# Nanobody variants against a GIY-YIG domain protein

A phenylalanine juts from a helix of the target, a GIY-YIG domain-containing protein from Prevotellaceae. Around it lies a largely nonpolar patch, with a histidine farther along the same helix. The binder facing this patch is a 123-residue nanobody.

Target sequence: MIQVFANMKRPVGLRRIILQQNQQTANMKKNCWVYILKNKTGEFIIGFSLDMDKKFTEISTRKEKLYYLRPFEEPFDGLAHKHLLDSLSQETISFLVQRNREQTEIYKEVFQKTQ

Starting nanobody sequence: QVQLQESGGGLVQAGGSLRLSCTTSGRTSSIYFISWFRQAPGEEREFVGAISVEYDLTDYADSVKGRFTISRDNAKNTFYLQMNSLKTEDTAVYYCAAQRYYRGRQPEYYDYWGQGTQVTVSS

Structure prediction before any mutation:
């Protein structure tokens, strides 16, 4: 009973789930990204990156805090989003950052520890 | 306060190539996107492609992908549309247009337009 249950609990299906997660992470890194930092005076700054893995490393090295992440498969959709955010007040950006806090923390996991 | 001027249109045989130019002047620091549109008689203006000035990223309509290329000169005040493997259906008046903030491909999003240059592709 127990030995049969153990063998059945780690079949090909589990390996497929692990492989799909690794492929999903690799695909997410290929996206372009809109991100938000703060400058030295505490103002939110909107950024756009085609290589967010490299940008995340730079942010971490500079001890900057990352407040917002959003992926786009199409670069021009990402640029449209960036430019929309550039047109918003600092107060509106603060509200957006707060509303998206949980999702942003999930996206950070894509880039943490060479993942 | 931004002026756009196209040049380089003309007659070319199918399978041939042509390069259009779009020269910008005025308060060009207000421009982040340059796009090409075309309009055949009796048709609406059709998006051809765009370039982001800040990132040098390009995007193209499916009908021209692989055949047309957008680029710019080092002074960043002239933008090119290189058209290769031309087809008779590419016959149109070609316009360059500009917007400061990218809102999409629709013509109504573009604040500045050139006068247009005729491209005619003969079979």
């Amino acid at each position: 009973m127990i030995q049969v249950f153990a063998n059945m609990k780690r079949p090909v299906g589990l390996r497929r789930i692990i492989l799909q997660q690794n492929q999903q992470t690799a695909n997410m890194k290929k996206n372009c990204w809109v991100y938000i930092l703060k400058n030295k005076t505490g103002e939110f700054i909107i950024g756009f990156s085609l290589d967010m893995d490299k940008k995340f490393t730079e942010i971490s090295t500079r001890k900057e805090k990352l407040y917002y992440l959003r992926p786009f498969e199409e670069p021009f959709d990402g640029l449209a989003h960036k430019h929309l955010l550039d047109s918003l007040s600092q107060e509106t950006i603060s509200f957006l950052v707060q509303r998206n806090r949980e999702q942003t923390e999930i996206y950070k996991e894509v880039f943490q520890k060479t993942q | 306060q931004v002026q756009l001027q196209e040049s380089g249109g003309g007659l070319v045989q199918a399978g041939g190539s042509l390069r259009l130019s779009c020269t910008t002047s005025g308060r060009t620091s207000s421009i982040y996107f340059i796009s090409w549109f075309r309009q055949a008689p009796g048709e609406e203006r059709e998006f051809v492609g765009a370039i982001s000035v800040e990132y040098d990223l390009t995007d193209y309509a499916d009908s021209v992908k692989g055949r047309f290329t957008i680029s710019r000169d080092n002074a960043k005040n002239t933008f090119y549309l290189q058209m290769n493997s031309l087809k008779t259906e590419d016959t149109a008046v070609y316009y360059c247009a500009a917007q400061r903030y990218y809102r999409g491909r629709q013509p109504e999003y573009y604040d500045y337009w050139g006068q247009g240059t005729q491209v005619t592709v003969s079979s």

Every structure and binding outcome here comes from computational prediction, not from measurement. Residues are numbered sequentially along each chain, with no antibody numbering scheme.

That phenylalanine is target F76. At the start it is met by binder F33 in CDR1, A50 and D59 in CDR2, and Y102 in CDR3. Each round alters the working design, the best variant so far, and is judged against it.

## Round 1: L57F/Y101G

Binder L57, in CDR2, rests against target F48 and L50, while Y101, in CDR3, touches target H83. What happens with a ring at 57 and no side chain at 101?

Result: The variant is a far better predicted binder and becomes the working design. F57 keeps the leucine's contacts and also reaches target P75, F76 and L79. G101 makes no lasting contact, binder F33 gains target A80, and binder Y102 loses its backbone hydrogen bond to H83. The broader ring plausibly fills the nonpolar patch more fully, though the two changes are not tested separately.

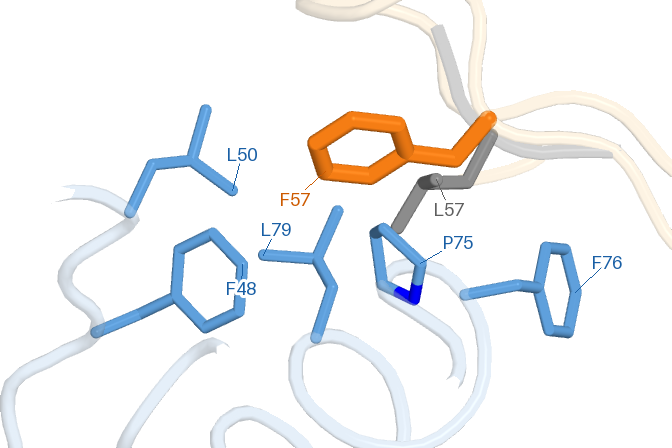
L57F beside target F48, L50, P75, F76 and L79, with the old binder laid onto the new pose, the old side chain gray, the new one orange and target residues blue. Here and below, any dashes link polar atoms that lie close in one sampled model; the description keeps to bonds found in a majority of the models.

## Round 2: Y32T/F57V

In CDR1, binder Y32 lies against target H83, while F57 spans target F48, L50, P75, F76 and L79. How do two small, branched side chains compare?

Result: This is a much poorer predicted binder. T32 still meets H83, but V57 loses F48 and L79. Binder Y55 picks up target K82 and binder F33 leaves A80. Valine is probably too short to span the patch, although T32 may share the blame.

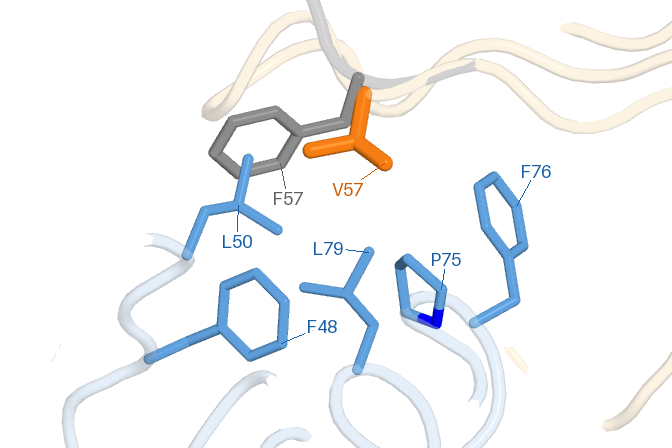
F57V with target F48, L50, P75, F76 and L79, the old binder laid onto the new pose.

## Round 3: D59S

Binder D59, in CDR2, sits against the ring of target F76. What does serine do here?

Result: Serine makes a better predicted binder, and the change is carried forward. S59 still touches F76, while binder E54 gains a hydrogen bond to target H83 and binder Y102 settles against that histidine. A likely reason is that a neutral side chain is easier than a carboxylate to shield from water beside an aromatic ring.

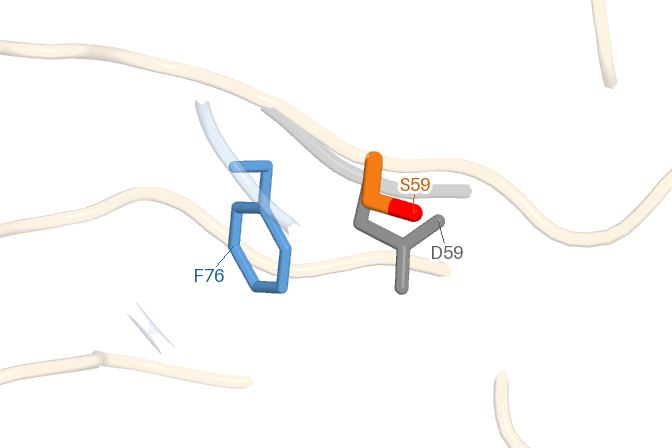
D59S next to target F76.

## Round 4: Y32W

Binder Y32 leans on target H83. What follows when it alone becomes tryptophan?

Result: The design is a far poorer predicted binder. It cannot be placed reliably on the target, so no new contacts can be read. Perhaps the larger ring lacks room among its present neighbours.

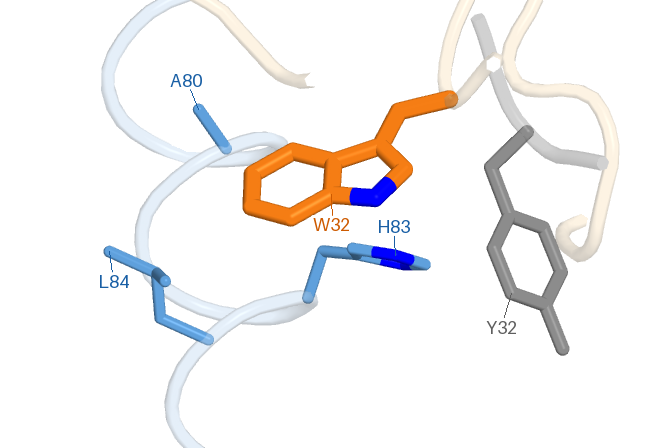
Y32W near target A80, H83 and L84.

## Round 5: Y32F/F33Y

Binder Y32 touches target H83, and its neighbour F33 covers target F76, L79, A80 and H83. Does it matter which ring carries the hydroxyl?

Result: The swap gives a much poorer predicted binder. F32 keeps H83. Y33 forms hydrogen bonds to H83 and the A80 backbone, but no longer packs against L79 or A80. Binder E54 and Y102 lose H83, and binder Y55 loses target F48. The new hydrogen bonds apparently do not repay the disturbed packing.

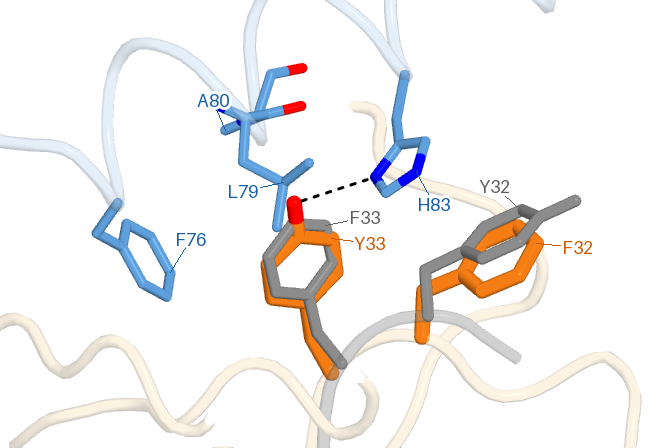
Y32F/F33Y with target F76, L79, A80 and H83.

## Round 6: S52P

Binder S52, in CDR2, only grazes target F76 and L79. How does proline fare in its place?

Result: A far poorer predicted binder emerges, with no dependable placement on the target. Proline restricts the backbone and removes an amide hydrogen, so it may distort the loop that presents binder Y55 and F57.

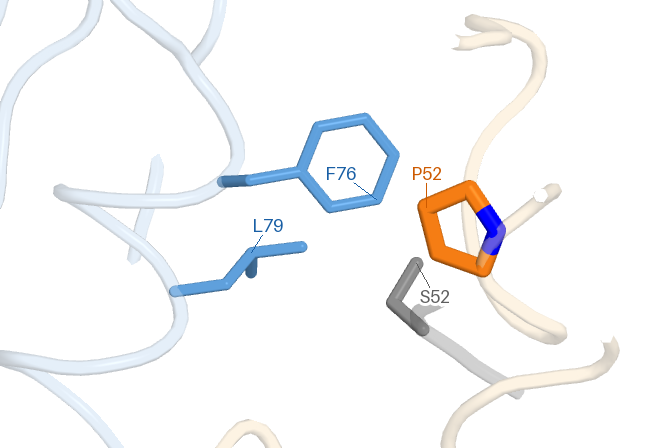
S52P near target F76 and L79.

## Round 7: S59N

Binder S59 contacts target F76. What is the effect of the longer asparagine?

Result: The variant is about as good a predicted binder, and the working design keeps serine. N59 also touches F76. Asparagine resembles aspartate in size but is neutral, which suggests that charge was the drawback of D59.

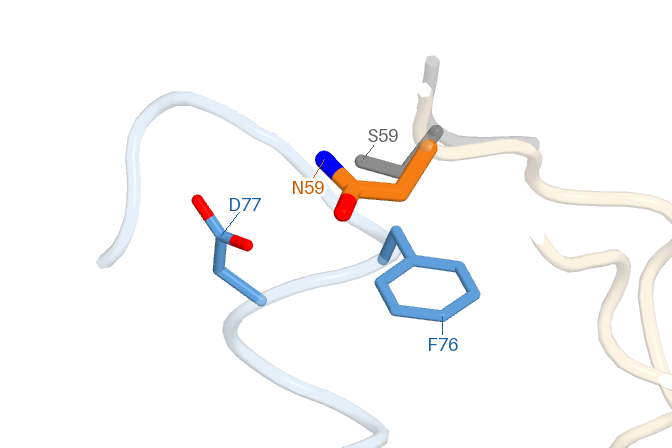
S59N beside target F76 and D77.

## Round 8: F33W/T58M

Binder F33 lies across target F76, L79, A80 and H83, whereas T58, in CDR2, hardly reaches F76. What comes of enlarging both?

Result: The pair yields a much poorer predicted binder whose position on the target is uncertain. Tryptophan may be too bulky for the space against the helix, but an effect of M58 cannot be excluded.

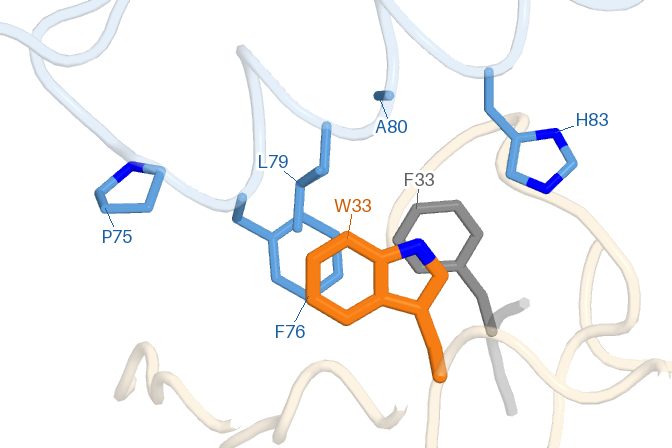
F33W with target P75, F76, L79, A80 and H83.

## Round 9: F33I

The ring of binder F33 reaches along the target helix from F76 to H83. How does isoleucine, also nonpolar, compare?

Result: It is a far poorer predicted binder. I33 retains only F76. Binder Y102 trades target H83 for F76 and L79, binder Y55 loses L79, and the hydrogen bond from binder E54 to H83 disappears. With tyrosine at 32, the binder seems to need the ring at 33 to cover the helix.

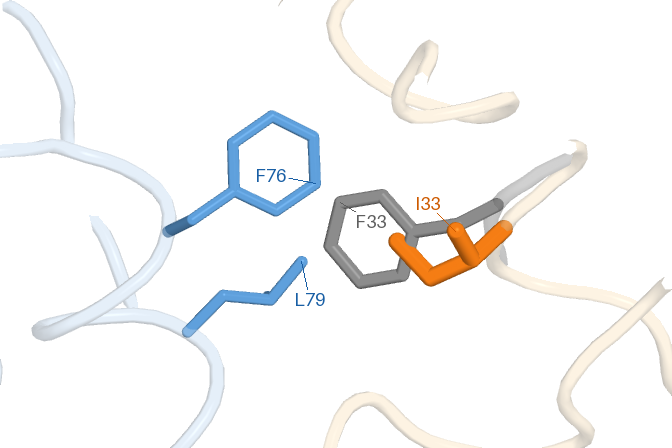
F33I with target F76 and L79, the old binder laid onto the new pose.

## Round 10: I51N/S59N

In CDR2, binder I51 just brushes target F76, and S59 rests against it. What if both become asparagine?

Result: Together they make a much poorer predicted binder. Both positions keep their contacts, and only the bond from binder E54 to target H83 is lost, so the interface explains little. Since S59N alone makes little difference, I51N is the likely cause, perhaps by upsetting the nanobody's own nonpolar packing.

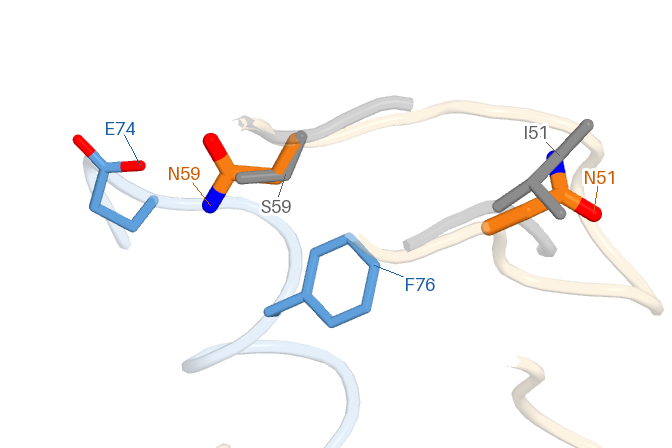
I51N/S59N with target E74 and F76, the old binder laid onto the new pose.

## Round 11: F33A/F57I

Binder F33 and F57 share target F76 and L79, the first extending to A80 and H83 and the second to F48, L50 and P75. What happens when both turn aliphatic?

Result: The outcome is a far poorer predicted binder in a shifted pose. A33 scarcely reaches F76, I57 loses L79, and binder E54 loses its bond to H83. Binder S52 and Y102 close in on F76, with Y102 also meeting L79, but this seems too little to replace the rings.

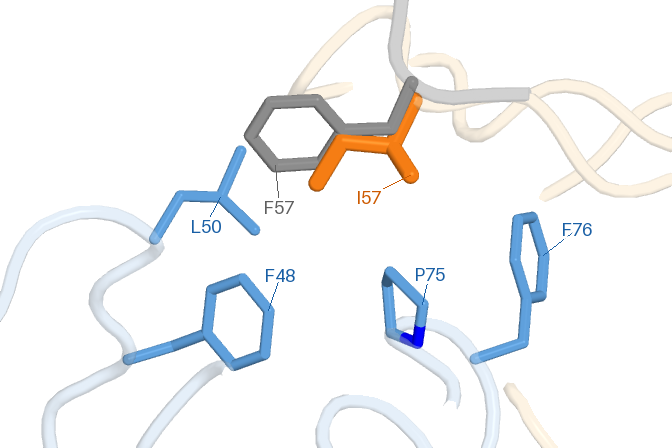
F57I with target F48, L50, P75 and F76, the old binder laid onto the new pose.

## Round 12: Y32H/F57L

Binder Y32 meets target H83, and F57 links target F48 and L50 to the helix. How does histidine at 32 do alongside the original leucine at 57?

Result: This variant is a much poorer predicted binder. H32 makes only glancing contact with H83, and L57 holds just F48 and L50. Binder Y102 gains target F76, but binder F33 loses A80 and E54 loses H83. The pattern fits a need for phenylalanine's reach at 57, though H32 may contribute.

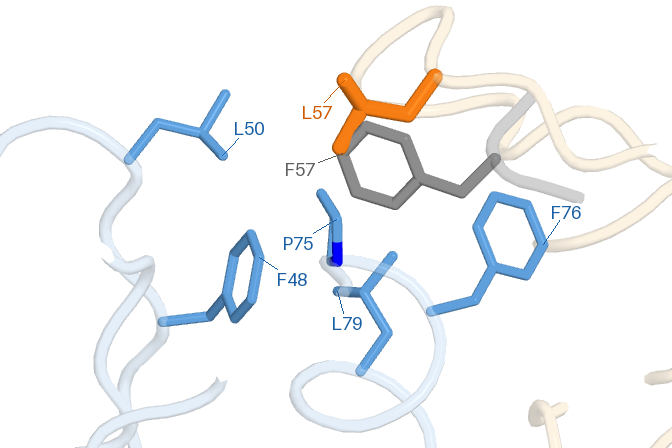
F57L with target F48, L50, P75, F76 and L79.

## Round 13: Y55S

Binder Y55, in CDR2, lies against target F48 and L79. What does serine, with a hydroxyl but no ring, do there?

Result: Serine leaves a far poorer predicted binder, with no trustworthy pose. The tyrosine's broad ring is probably what suits these nonpolar partners.

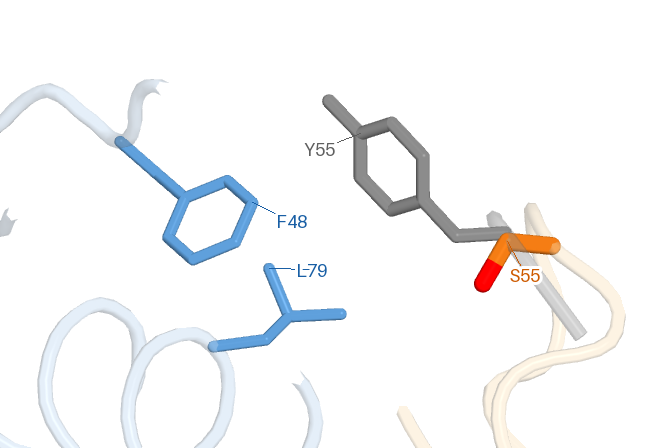
Y55S with target F48 and L79, the variant laid onto the earlier design's pose.

## Round 14: Y102N

Binder Y102, in CDR3, touches target A80 and H83. How does a small amide compare?

Result: The change produces a much poorer predicted binder. N102 stays against H83 and forms a hydrogen bond to the A80 backbone, while binder E54 loses its bond to H83. As in round 5, a new polar contact appears to be a weak substitute for aromatic packing.

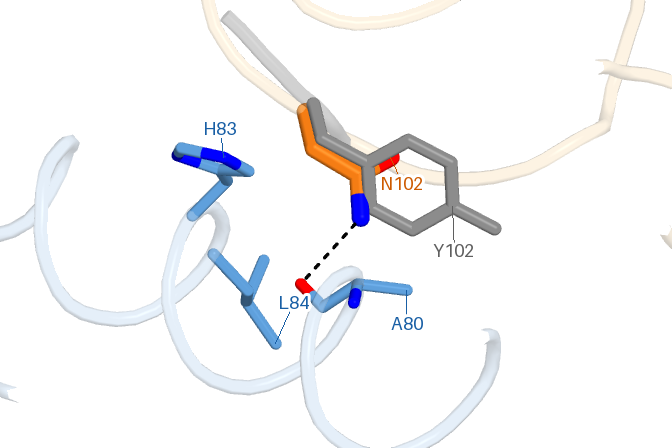
Y102N near target A80, H83 and L84.

## Round 15: Y32W/F33V

Binder Y32 contacts target H83, and F33 contacts target F76, L79, A80 and H83. What follows when the first grows and the second shrinks?

Result: The combination is a better predicted binder and becomes the working design. The pose shifts, with W32 lying on target L79, K82 and H83, and V33 on F76 alone. Binder Y102 gains F76 and L79 and exchanges its packing against H83 for a backbone hydrogen bond, while binder E54 loses its bond to H83.

Y32W alone is far poorer, as is F33I, which resembles F33V. The changes therefore seem to depend on each other: valine may make room for tryptophan, which takes over part of the helix that F33 covered.

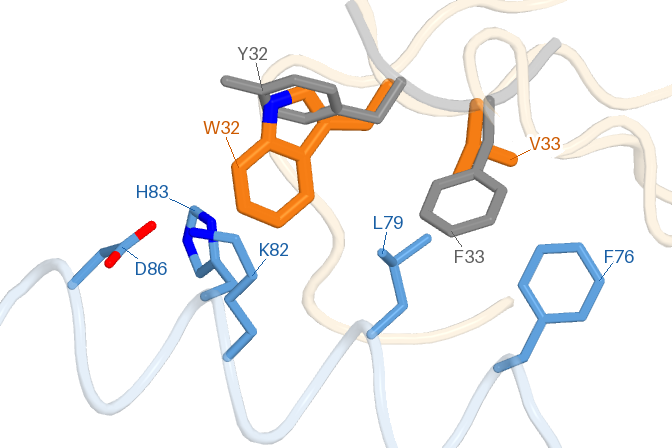
Y32W/F33V with target F76, L79, K82, H83 and D86, the old binder laid onto the new pose.

## Round 16: W32L

Binder W32 now covers target L79, K82 and H83. What happens with leucine instead?

Result: Leucine gives a far poorer predicted binder. L32 has no persistent contact with the target, and H83 loses both the backbone hydrogen bond from binder Y102 and its contact with binder R103. The wide indole probably steadies this end of the interface, including CDR3.

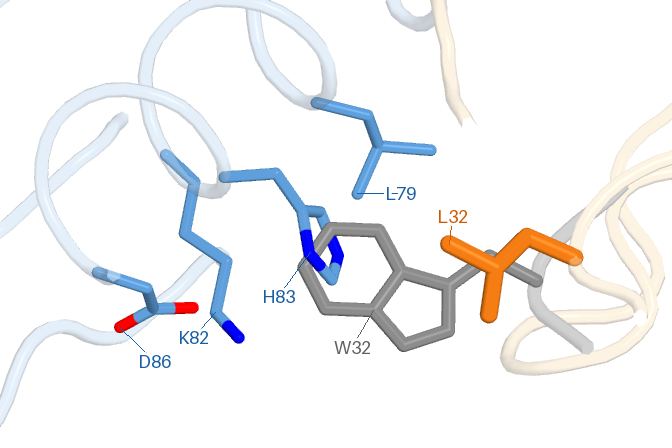
W32L with target L79, K82, H83 and D86.

## Round 17: Y55V/F57V

Binder Y55 now rests on target F48 and L50, which F57 touches along with P75, F76 and L79. How do two valines fare?

Result: They make a much poorer predicted binder. V55 keeps only F48, and V57 loses F48 and L79. Farther away, binder W32 loses target L79 and K82, and binder Y102 loses its bond to H83. The CDR2 rings may thus help seat the other loops, though their separate shares are unknown.

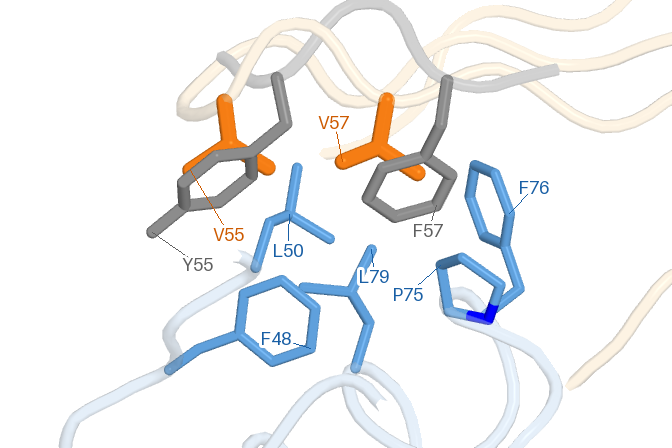
Y55V/F57V with target F48, L50, P75, F76 and L79.

## The best design

The working design from round 15 ranks highest. It carries Y32W/F33V/L57F/D59S/Y101G and is a far better predicted binder than the start, with a confidently modelled interface.

Final nanobody sequence: QVQLQESGGGLVQAGGSLRLSCTTSGRTSSIWVISWFRQAPGEEREFVGAISVEYDFTSYADSVKGRFTISRDNAKNTFYLQMNSLKTEDTAVYYCAAQRGYRGRQPEYYDYWGQGTQVTVSS

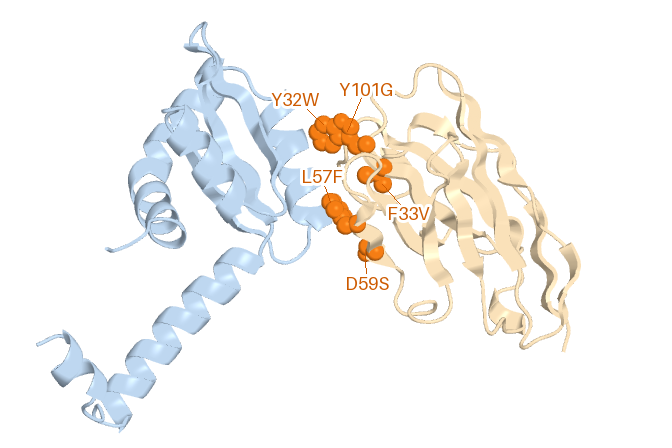
The whole final complex, with the target pale blue, the binder pale orange and side chains that differ from the start as orange spheres.

## What this target wants from a binder

The predictions favor broad aromatic cover of the target helix from P75 to H83, and of neighbouring F48 and L50. In the binder's CDR2, that means phenylalanine at 57 to bridge the two areas, tyrosine at 55 against target F48, and a neutral serine or asparagine at 59, which joins binder A50 beside target F76.

In CDR1, positions 32 and 33 are best chosen as a pair, with tryptophan and valine ranking above tyrosine and phenylalanine. In CDR3, binder Y102 covers target F76, L79 and A80 and bonds to H83 through its backbone. Binder R103 also rests on H83, and position 101 can do without a side chain.

The predictions disfavor aspartate at binder position 59, proline at 52, probably asparagine at 51, and tryptophan at 32 beside phenylalanine at 33. They also go against shrinking the rings at 55, 57 and 102, or that of W32 once it is paired with valine. Variants that trade ring packing for new side-chain hydrogen bonds are poorer predicted binders here.